How a small binder holds a transcriptional regulator: questions on single and combined replacements

The target is a transcriptional regulator from Xanthomonadaceae, and the chain shown may be only one domain of it. The binder is a minibinder of 83 residues.

Target sequence: MVLTIGINMVFTIPMNPVEHAIEILGSAAALARACHQKPQAITRWRRSGRVPAHHAAAIESATGGTVSRHALRPDVFGAASDTQEVA

Starting design: NNEDEVSEEEKEVAKEVVKFIEEELKDLGVEISWAIEGFTFIILVLVKGMRIETTVDFRGISLEELREAGREIVRRLKKVLLA

Computed backbone of the complex, before any changes:
């Protein structure tokens, strides 16, 4: 038994649309500037893999459409084009 | 001050902890992203296709325990990243 301080660590592969947007924009700071948000907001989005719905369009625009609002909030905007890609 | 968020003193120690972690890992090619949400200290470490999400609850721990958490976080991360 060694849990004296509640430190929780989870290991994941960063495969979410927020990380994709950061990669395209070059940094988390660039994403923060594009959305007029503090760096800590970006950390929360990276953690969850989701953004507030009202930022999804701004991120889509900032990434030149590469990261769509449908990828960022499928629960709000519906899934992107998956019905069109089905052969 | 506000009972829905950590004190200014806790925020300052959290920033010290982040700087300590950054300094200890600076040669390992990591990107560090952090936030405080309510009473949860969130630290994301990203390195070579891996994301390590670390959280610490501020409630019920002292400032010195928070500093100790920082030392323990570095110890665990080094074990993983240098193994």
């Amino acid at each position: 038994m060694v849990l004296t301080i509640g430190i929780n660590m989870v290991f994941t592969i960063p495969m979410n649309p927020v990380e994709h947007a950061i990669e395209i924009l070059g940094s988390a700071a660039a994403l923060a500037r594009a959305c007029h948000q503090k760096p800590q907001a970006i950390t929360r989005w990276r953690r969850s893999g989701r953004v507030p719905a009202h930022h999804a369009a701004a991120i889509e625009s900032a990434t030149g459409g590469t990261v769509s609002r449908h990828a960022l909030r499928p629960d709000v905007f519906g899934a992107a084009s998956d019905t069109q890609e089905v052969a | 001050n506000n009972e829905d968020e950590v004190s200014e003193e806790e925020k300052e120690v959290a920033k010290e902890v982040v700087k300590f972690i950054e300094e200890e890992l600076k040669d390992l090619g990591v990107e560090i992203s952090w936030a405080i949400e309510g009473f949860t200290f969130i630290i994301l470490v990203l390195v070579k296709g891996m994301r390590i999400e670390t959280t610490v609850d501020f409630r019920g721990i002292s400032l010195e325990e928070l500093r100790e958490a920082g030392r323990e976080i570095v110890r665990r991360l080094k074990k993983v990243l240098l193994a």

The starting design lays three strands and a helix against the target. Binder strand 3 runs beside the target strand N8 to T12, and M50, R51, I52, E53, T54 and T55 all touch it or its neighbors. Binder helix 2 rests A69, I73, R76, L77 and V80 on the greasy target residues I7, M9 and F11. Binder strands 1 and 2 face target residues Q40 to R47: W34 and I36 use their backbones to hydrogen-bond there, E31 forms a salt bridge with the target's R46, and I42, L44 and L46 lie against its arginines. No measured affinities support anything below; the structures and the verdicts on binding are all computed predictions. Each candidate is compared with the reference, meaning the best design so far, which at first is the starting design.

Would you be able to tell whether S33N damages the interface between this binder and the target? No, binding likely holds, at about the predicted level of the reference, which stays as it was. S33, on binder strand 1, hydrogen-bonds to the target's T43 and lies against it. N33 still touches T43 but sends its hydrogen bond to the target's R46. One polar contact replaces another, which may be why little changes.

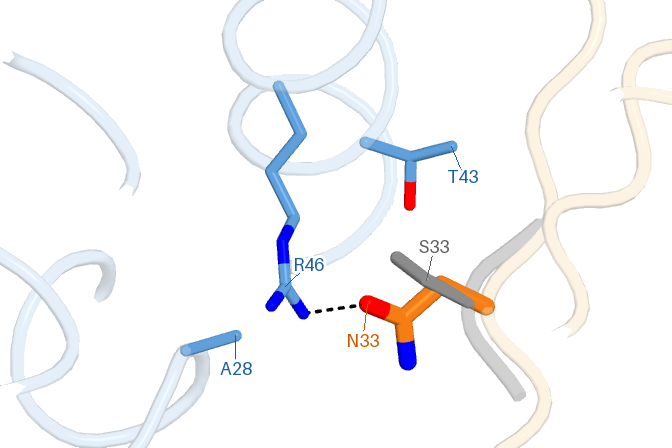
S33N in close-up, with the old side chain in gray, the new one in orange and target residues A28, T43 and R46 in blue. Only one of the repeated predictions is pictured each time, with dashes for its possible hydrogen bonds; the text goes by what most predictions agree on, which may be fewer bonds.

Would a candidate carrying S33E and I36L be preferred over the reference for engaging the target? No, the reference is predicted to bind better, and it is kept. In the reference, S33 hydrogen-bonds to the target's T43, while the backbone of I36 hydrogen-bonds to the target's Q40 and R44. The model finds no reliable placement for this candidate, so there are no new contacts to interpret, and the two replacements can't be told apart.

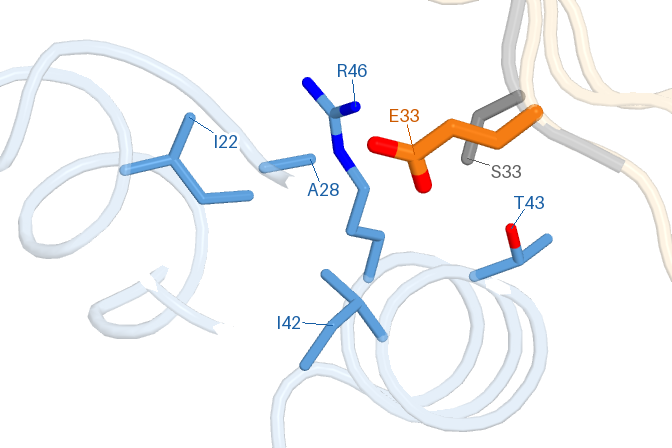
S33E, laid onto the earlier design's pose, near target residues I22, A28, I42, T43 and R46.

Does L46Y compromise recognition of the target? No, recognition is predicted to improve, and by a large margin; Y46 is carried forward in the new reference. On binder strand 2, L46 only lies against the target's R46. Y46 reaches P14, E19 and R46 of the target and hydrogen-bonds to both E19 and R46, while S33 gives up its hydrogen bond to T43. A likely reason is that tyrosine joins a broad aromatic face to a polar hydroxyl, which suits a site that mixes proline with charged residues.

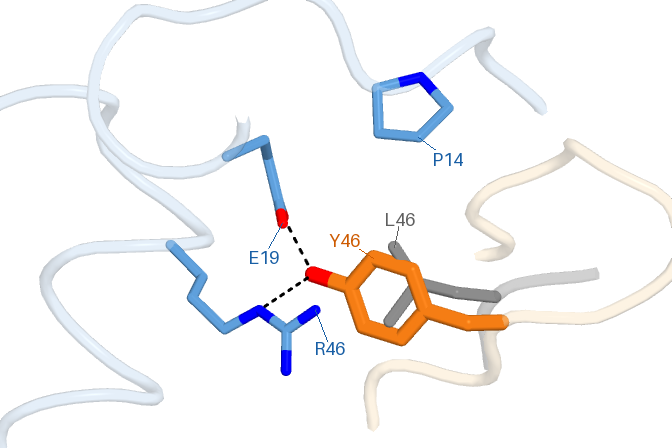
L46Y in close-up, with target residues P14, E19 and R46.

Predict the direction in which R51L plus L77F shifts affinity for the target. Downward; affinity likely drops, and the reference stands. R51, on binder strand 3, pairs its backbone with the target's T12, lies against P14 and uses its side chain to hydrogen-bond to the backbone of R46. L51 keeps the first two contacts and loses the third. On helix 2, F77 still covers the target's M9, as L77 did. Leucine's inability to hydrogen-bond through its side chain may contribute, but the pair doesn't show which replacement costs more.

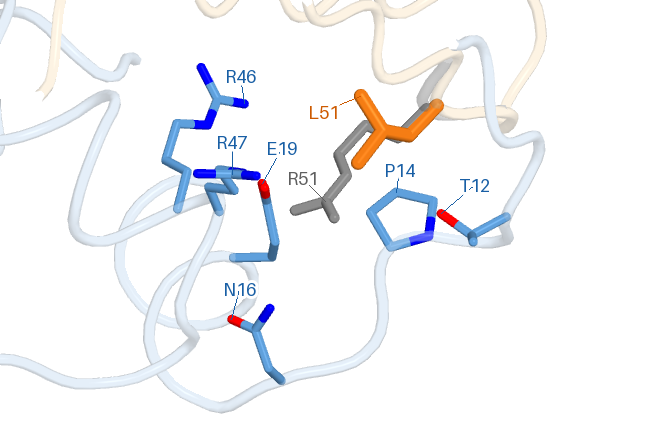
R51L in close-up, with target residues T12, P14, N16, E19, R46 and R47.

Can you tell whether Y46A, E53Q and E65N, made together, damage the interface between binder and target? Yes, binding likely suffers, and the predicted loss is large, so the reference remains. There, Y46 touches the target's P14, E19 and R46, E53 on strand 3 forms a salt bridge with R47, and E65 on helix 2 lies on I5. The candidate has no dependable modelled pose, so the fate of each contact is unknown. Alanine is too small to replace tyrosine's reach and glutamine lacks glutamate's charge; either could matter, and neither can be singled out.

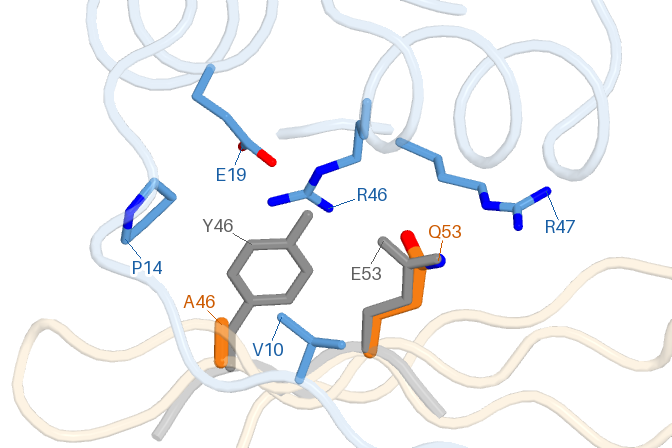
E53Q and Y46A, laid onto the earlier design's pose, near target residues V10, P14, E19, R46 and R47.

Would the variant with E31T and E72M be preferred over the reference for engaging the target? No, the reference is predicted to bind better and is retained. E31, on binder strand 1, has a salt bridge with the target's R46; T31 has no lasting contact with the target. On helix 2, M72 rests on the target's I7 just as E72 did. R51 gains a salt bridge with the target's E19, evidently without making up the difference. The lost charge pairing at position 31 is a plausible cause, though the replacements came together.

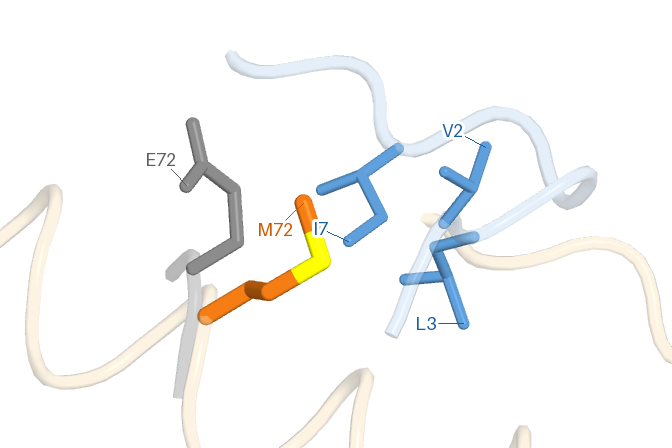
E72M in close-up, with target residues V2, L3 and I7.

Does combining E37D with L77R compromise recognition of the target? Yes, recognition is predicted to be compromised, and the reference is unchanged. E37, on strand 1, touches the target's R44 and forms a salt bridge with R47; D37 keeps only the R44 contact. On helix 2, L77 covers the target's M9, whereas R77 merely grazes F11. S33 and R51 pick up hydrogen bonds to T43 and T12, but S33 loses its bond to R46 and I73 leaves I7. A charged arginine probably suits this greasy patch poorly, though E37D may share the blame.

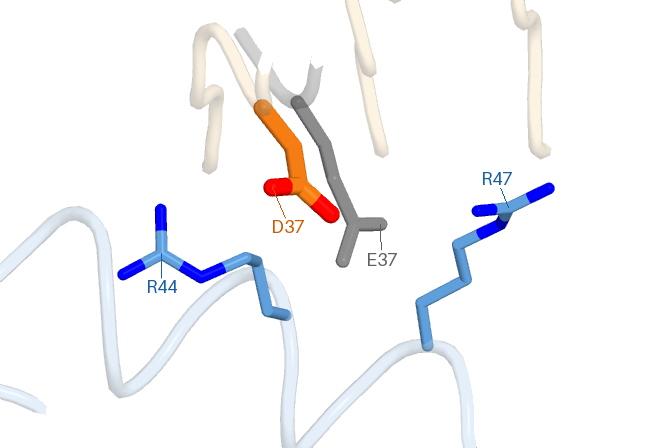
E37D in close-up, with target residues R44 and R47.

Predict which way T54V and I61M together shift affinity for the target. Upward; affinity likely rises, and both replacements pass into the new reference. V54, on strand 3, stays against the target's M9, where T54 sat. M61, in a loop, settles on the target's I5, which I61 hardly met. S33 turns its hydrogen bond from R46 back to T43, and E37 loses its salt bridge with R47. The gain may come from less polar side chains facing greasy target residues, but the two contributions aren't separated.

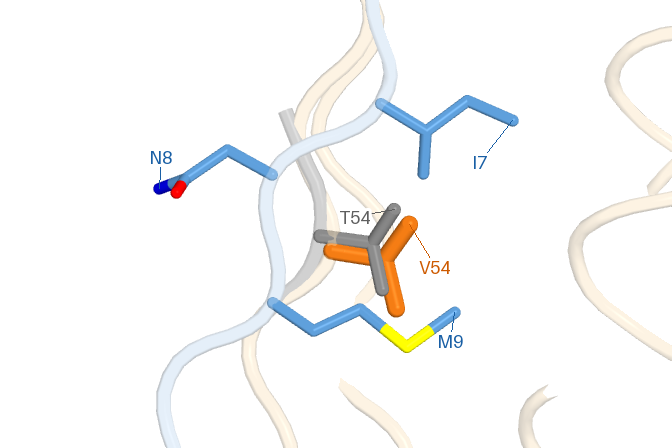
T54V in close-up, with target residues I7, N8 and M9.

Would you be able to tell whether S33G, F41L and V56L damage the interface between this binder and the target? No, the trio likely benefits binding, and all three are carried into the new reference. G33 gives up the hydrogen bond to the target's T43 and scarcely meets it. Position 41, on strand 2, has no lasting target contact before or after. L56, on strand 3, now lies on the target's G6, which V56 only brushed. E37 regains its salt bridge with R47, while R51 loses a hydrogen bond to that residue's backbone. Leucine's extra bulk at position 56 may help, but no single replacement can claim the gain.

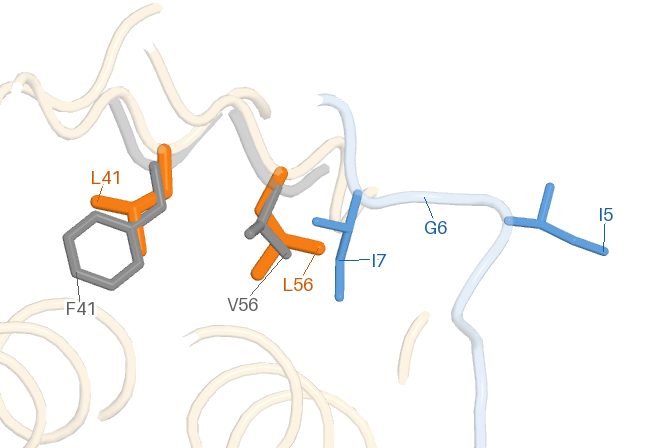
V56L and F41L in close-up, with target residues I5, G6 and I7.

Would the R51S variant be preferred over the reference for engaging the target? No, the reference is predicted to bind far better, and it stays. S51 still pairs its backbone with the target's T12. Gone are R51's other hydrogen bond to T12, its contact with P14 and its side chain's hydrogen bond to the backbone of R46. With only one replacement made, the loss belongs to position 51, and the likely reason is that serine is too short to do arginine's work.

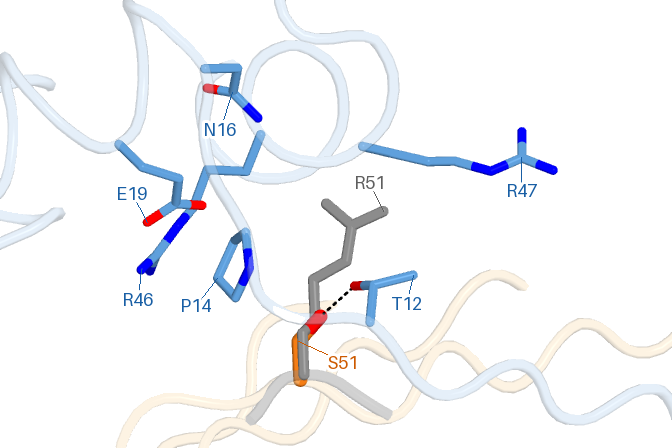
R51S in close-up, with target residues T12, P14, N16, E19, R46 and R47.

Does A35P compromise recognition of the target? Yes, recognition is predicted to be badly compromised, and the reference is kept. A35 sits in the middle of strand 1, touching the target's Q40, T43 and R44, between two residues whose backbones hydrogen-bond to the target. The candidate has no trustworthy modelled pose, so its own contacts can't be described. Proline is a poor fit for most strands because it stiffens the backbone and lacks the usual backbone N-H, which may be the trouble here.

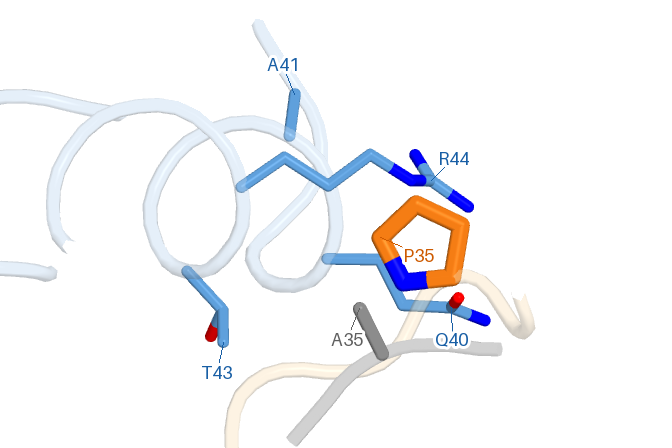
A35P, laid onto the earlier design's pose, near target residues Q40, A41, T43 and R44.

Predict the direction in which Y46T with D57Y shifts affinity for the target. Downward; affinity likely drops a long way, and the reference holds its place. T46 keeps a hydrogen bond to the target's R46 but loses every contact with P14 and E19. On strand 3, Y57 retains the backbone pairing with G6 that D57 had. R51 gains a salt bridge with E19, which doesn't rescue the prediction. Threonine is probably too small for the surface that tyrosine covers, though D57Y can't be cleared of a part.

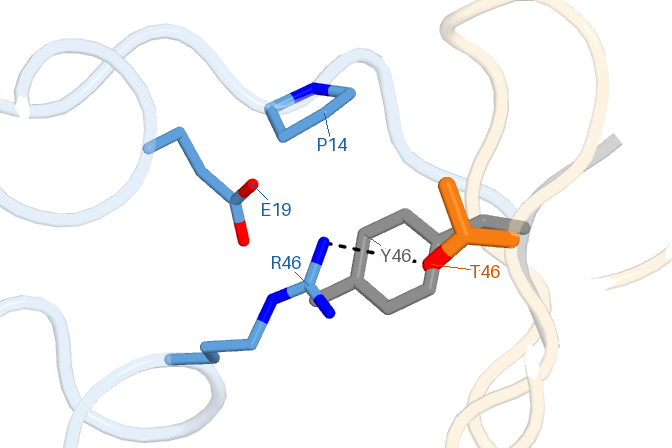
Y46T in close-up, with target residues P14, E19 and R46.

Can you say whether R51K damages the interface between this binder and the target? Yes, binding likely suffers, and the reference is unchanged. K51 keeps much of what R51 does: backbone pairing with the target's T12, contact with P14 and a side-chain hydrogen bond to the backbone of R46. It loses the additional hydrogen bond to T12. Both side chains are positive, so charge alone doesn't seem to be enough; arginine's greater capacity for hydrogen bonding may make the difference.

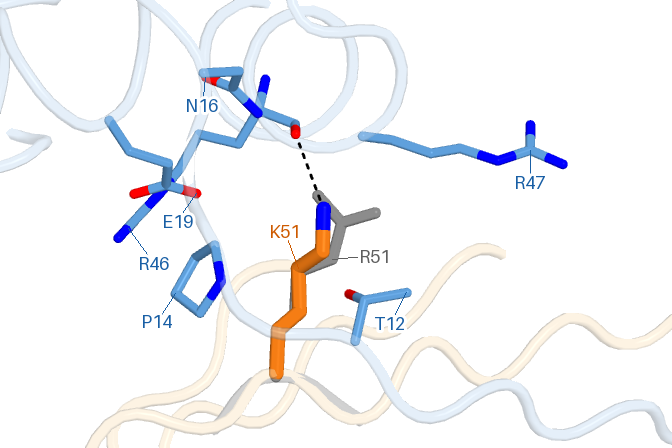
R51K in close-up, with target residues T12, P14, N16, E19, R46 and R47.

Would a candidate with G33Y, R51W and L77K be preferred over the reference for engaging the target? No, the reference is predicted to bind far better and is retained. In it, G33 barely meets the target's T43, R51 holds T12, P14 and the backbone of R46, and L77 covers M9. The model can't settle this candidate into a reliable pose, so no new contacts can be read. Tryptophan can't carry arginine's charge and lysine brings charge to a greasy patch, but the three effects remain tangled.

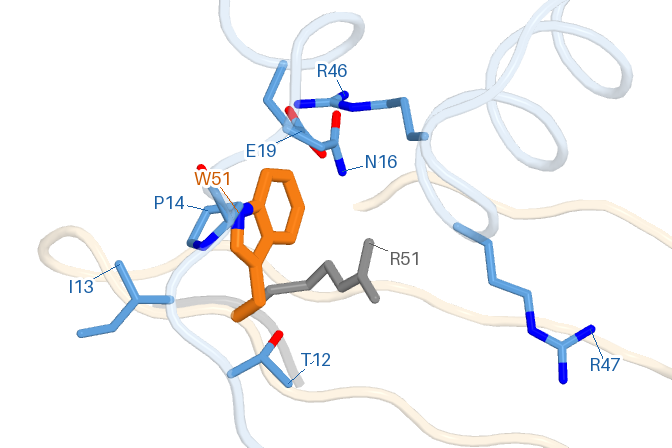
R51W, laid onto the earlier design's pose, near target residues T12, I13, P14, N16, E19, R46 and R47.

Does pairing Y46W with I73F compromise recognition of the target? Yes, recognition is predicted to be severely compromised, and the reference stays. W46 keeps a hydrogen bond to the target's E19 and contact with R46, but loses P14 and the hydrogen bond to R46. On helix 2, F73 moves from I7 to M9. Along strand 3, T55 and D57 lose their backbone pairing with N8 and G6. A few contacts appear elsewhere, including one from R76 to the backbone of I7. The bulkier aromatic side chains may disturb the fit, but which one does so is unclear.

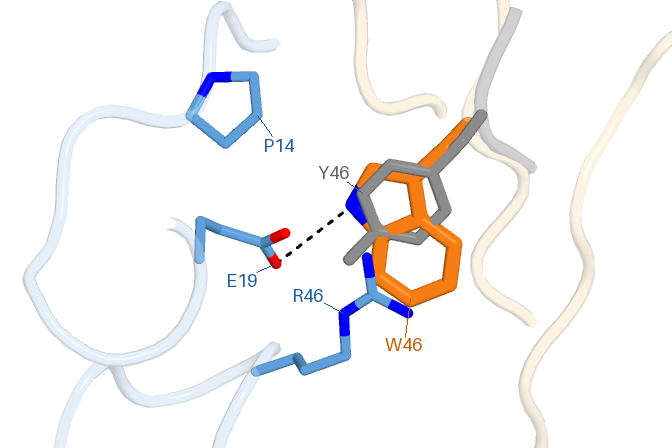
Y46W in close-up, with target residues P14, E19 and R46.

Predict which way M61E and L77Y together shift affinity for the target. Downward; affinity likely drops sharply, and the reference is kept. The contacts alone don't explain this well. E61 gains a hydrogen bond to the target's T4 and lies on I5, where M61 has no lasting contact in the reference. Y77 still covers M9, E65 gains a hydrogen bond to T4, and E72 reaches L3. The one listed loss is D57's backbone pairing with G6. Extra contacts, evidently, don't guarantee a better prediction.

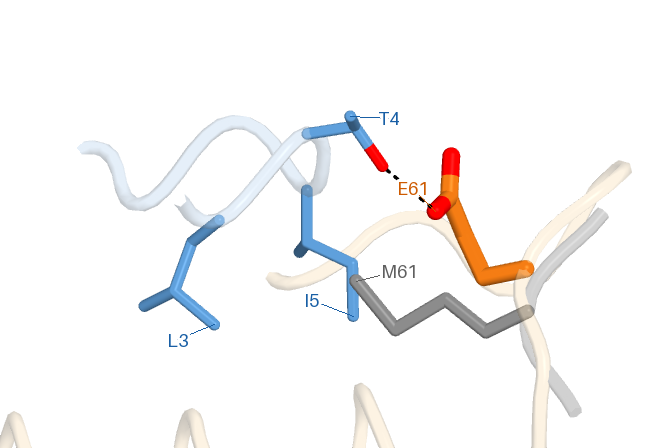
M61E in close-up, with target residues L3, T4 and I5.

Would you be able to tell whether E72D damages the interface between this binder and the target? No, binding likely holds at about the same predicted level, and the reference is left as it was. E72, on helix 2, touches the target's T4 and I7; the shorter D72 keeps only I7. Meanwhile R76 gains a hydrogen bond to T4. The charge is unchanged and T4 is still engaged, which may be why the swap is tolerated.

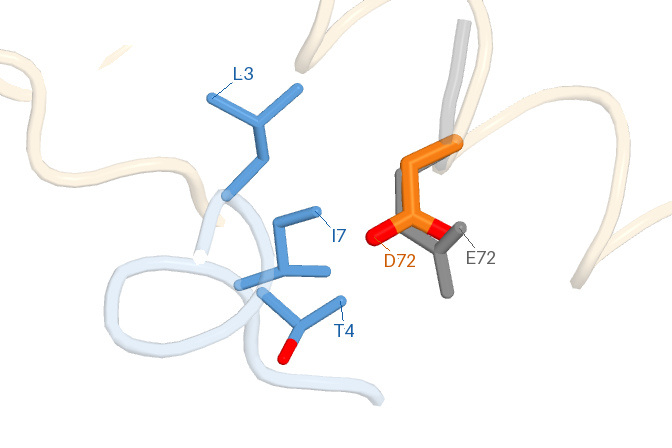
E72D in close-up, with target residues L3, T4 and I7.

Would the I42N variant be preferred over the reference for engaging the target? No, the reference is predicted to bind better, and it remains. I42, on strand 2, lies against the target's R47. N42 does too, and adds a hydrogen bond to it, but E37 loses its salt bridge with the same arginine. Exchanging a greasy side chain for a polar one probably costs more here than the new hydrogen bond returns.

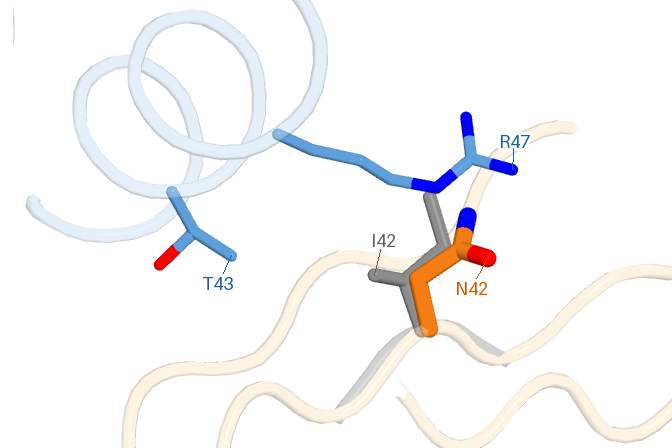
I42N in close-up, with target residues T43 and R47.

Does the combination of Y46F, R51E and V54T compromise recognition of the target? Yes, recognition is predicted to be heavily compromised, and the reference is not replaced. F46 still covers the target's P14, E19 and R46 but has no hydrogen bond to either charged residue. E51 keeps its contacts with T12 and P14 and loses the one to the backbone of R46. T54 stays on M9. Putting a negative charge at position 51, close to the target's E19, is a likely problem, though the three replacements aren't separated.

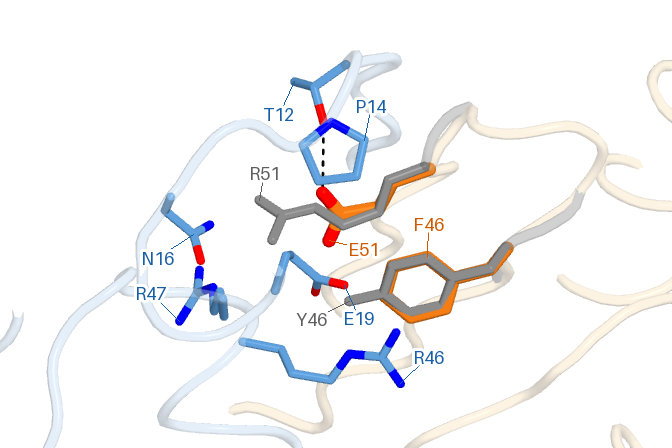
R51E and Y46F in close-up, with target residues T12, P14, N16, E19, R46 and R47.

The overall best is therefore the reference that combines L46Y, T54V, I61M, S33G, F41L and V56L, and it is predicted to bind far better than the starting design.

Final design: NNEDEVSEEEKEVAKEVVKFIEEELKDLGVEIGWAIEGFTLIILVYVKGMRIEVTLDFRGMSLEELREAGREIVRRLKKVLLA

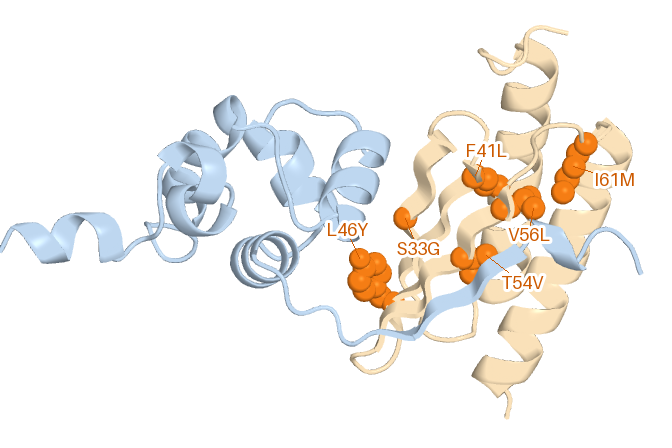
The whole final complex, with the target in pale blue, the binder in pale orange and the side chains that differ from the start as orange spheres.

What does this target want from a binder? The predictions favor an arginine at binder position 51, reaching the target's T12, P14 and the backbone of R46. Serine and lysine each fared worse there on their own, and leucine, tryptophan and glutamate fared worse in company. Position 46 favors tyrosine, which covers P14, E19 and R46 and hydrogen-bonds to the two charged residues. Its advantage over leucine is isolated; the setbacks with alanine, threonine, tryptophan and phenylalanine came alongside other replacements.

Around the target's arginines, the predictions favor a greasy side chain at position 42 and, less certainly, glutamates at 31, 37 and 53. Position 35 should not be proline. Position 33 is more forgiving: asparagine matches serine, and glycine belongs to a winning set.

Against the target's I7, M9 and F11, greasy side chains look suitable, with valine at 54 and leucine at 77, although neither was tested alone. Leucine at 56 is promising on the same terms. At position 72, aspartate serves about as well as glutamate. Above all, the predictions favor keeping the strand pairing along G6 to T12 intact, and judging a new contact by what is given up to gain it.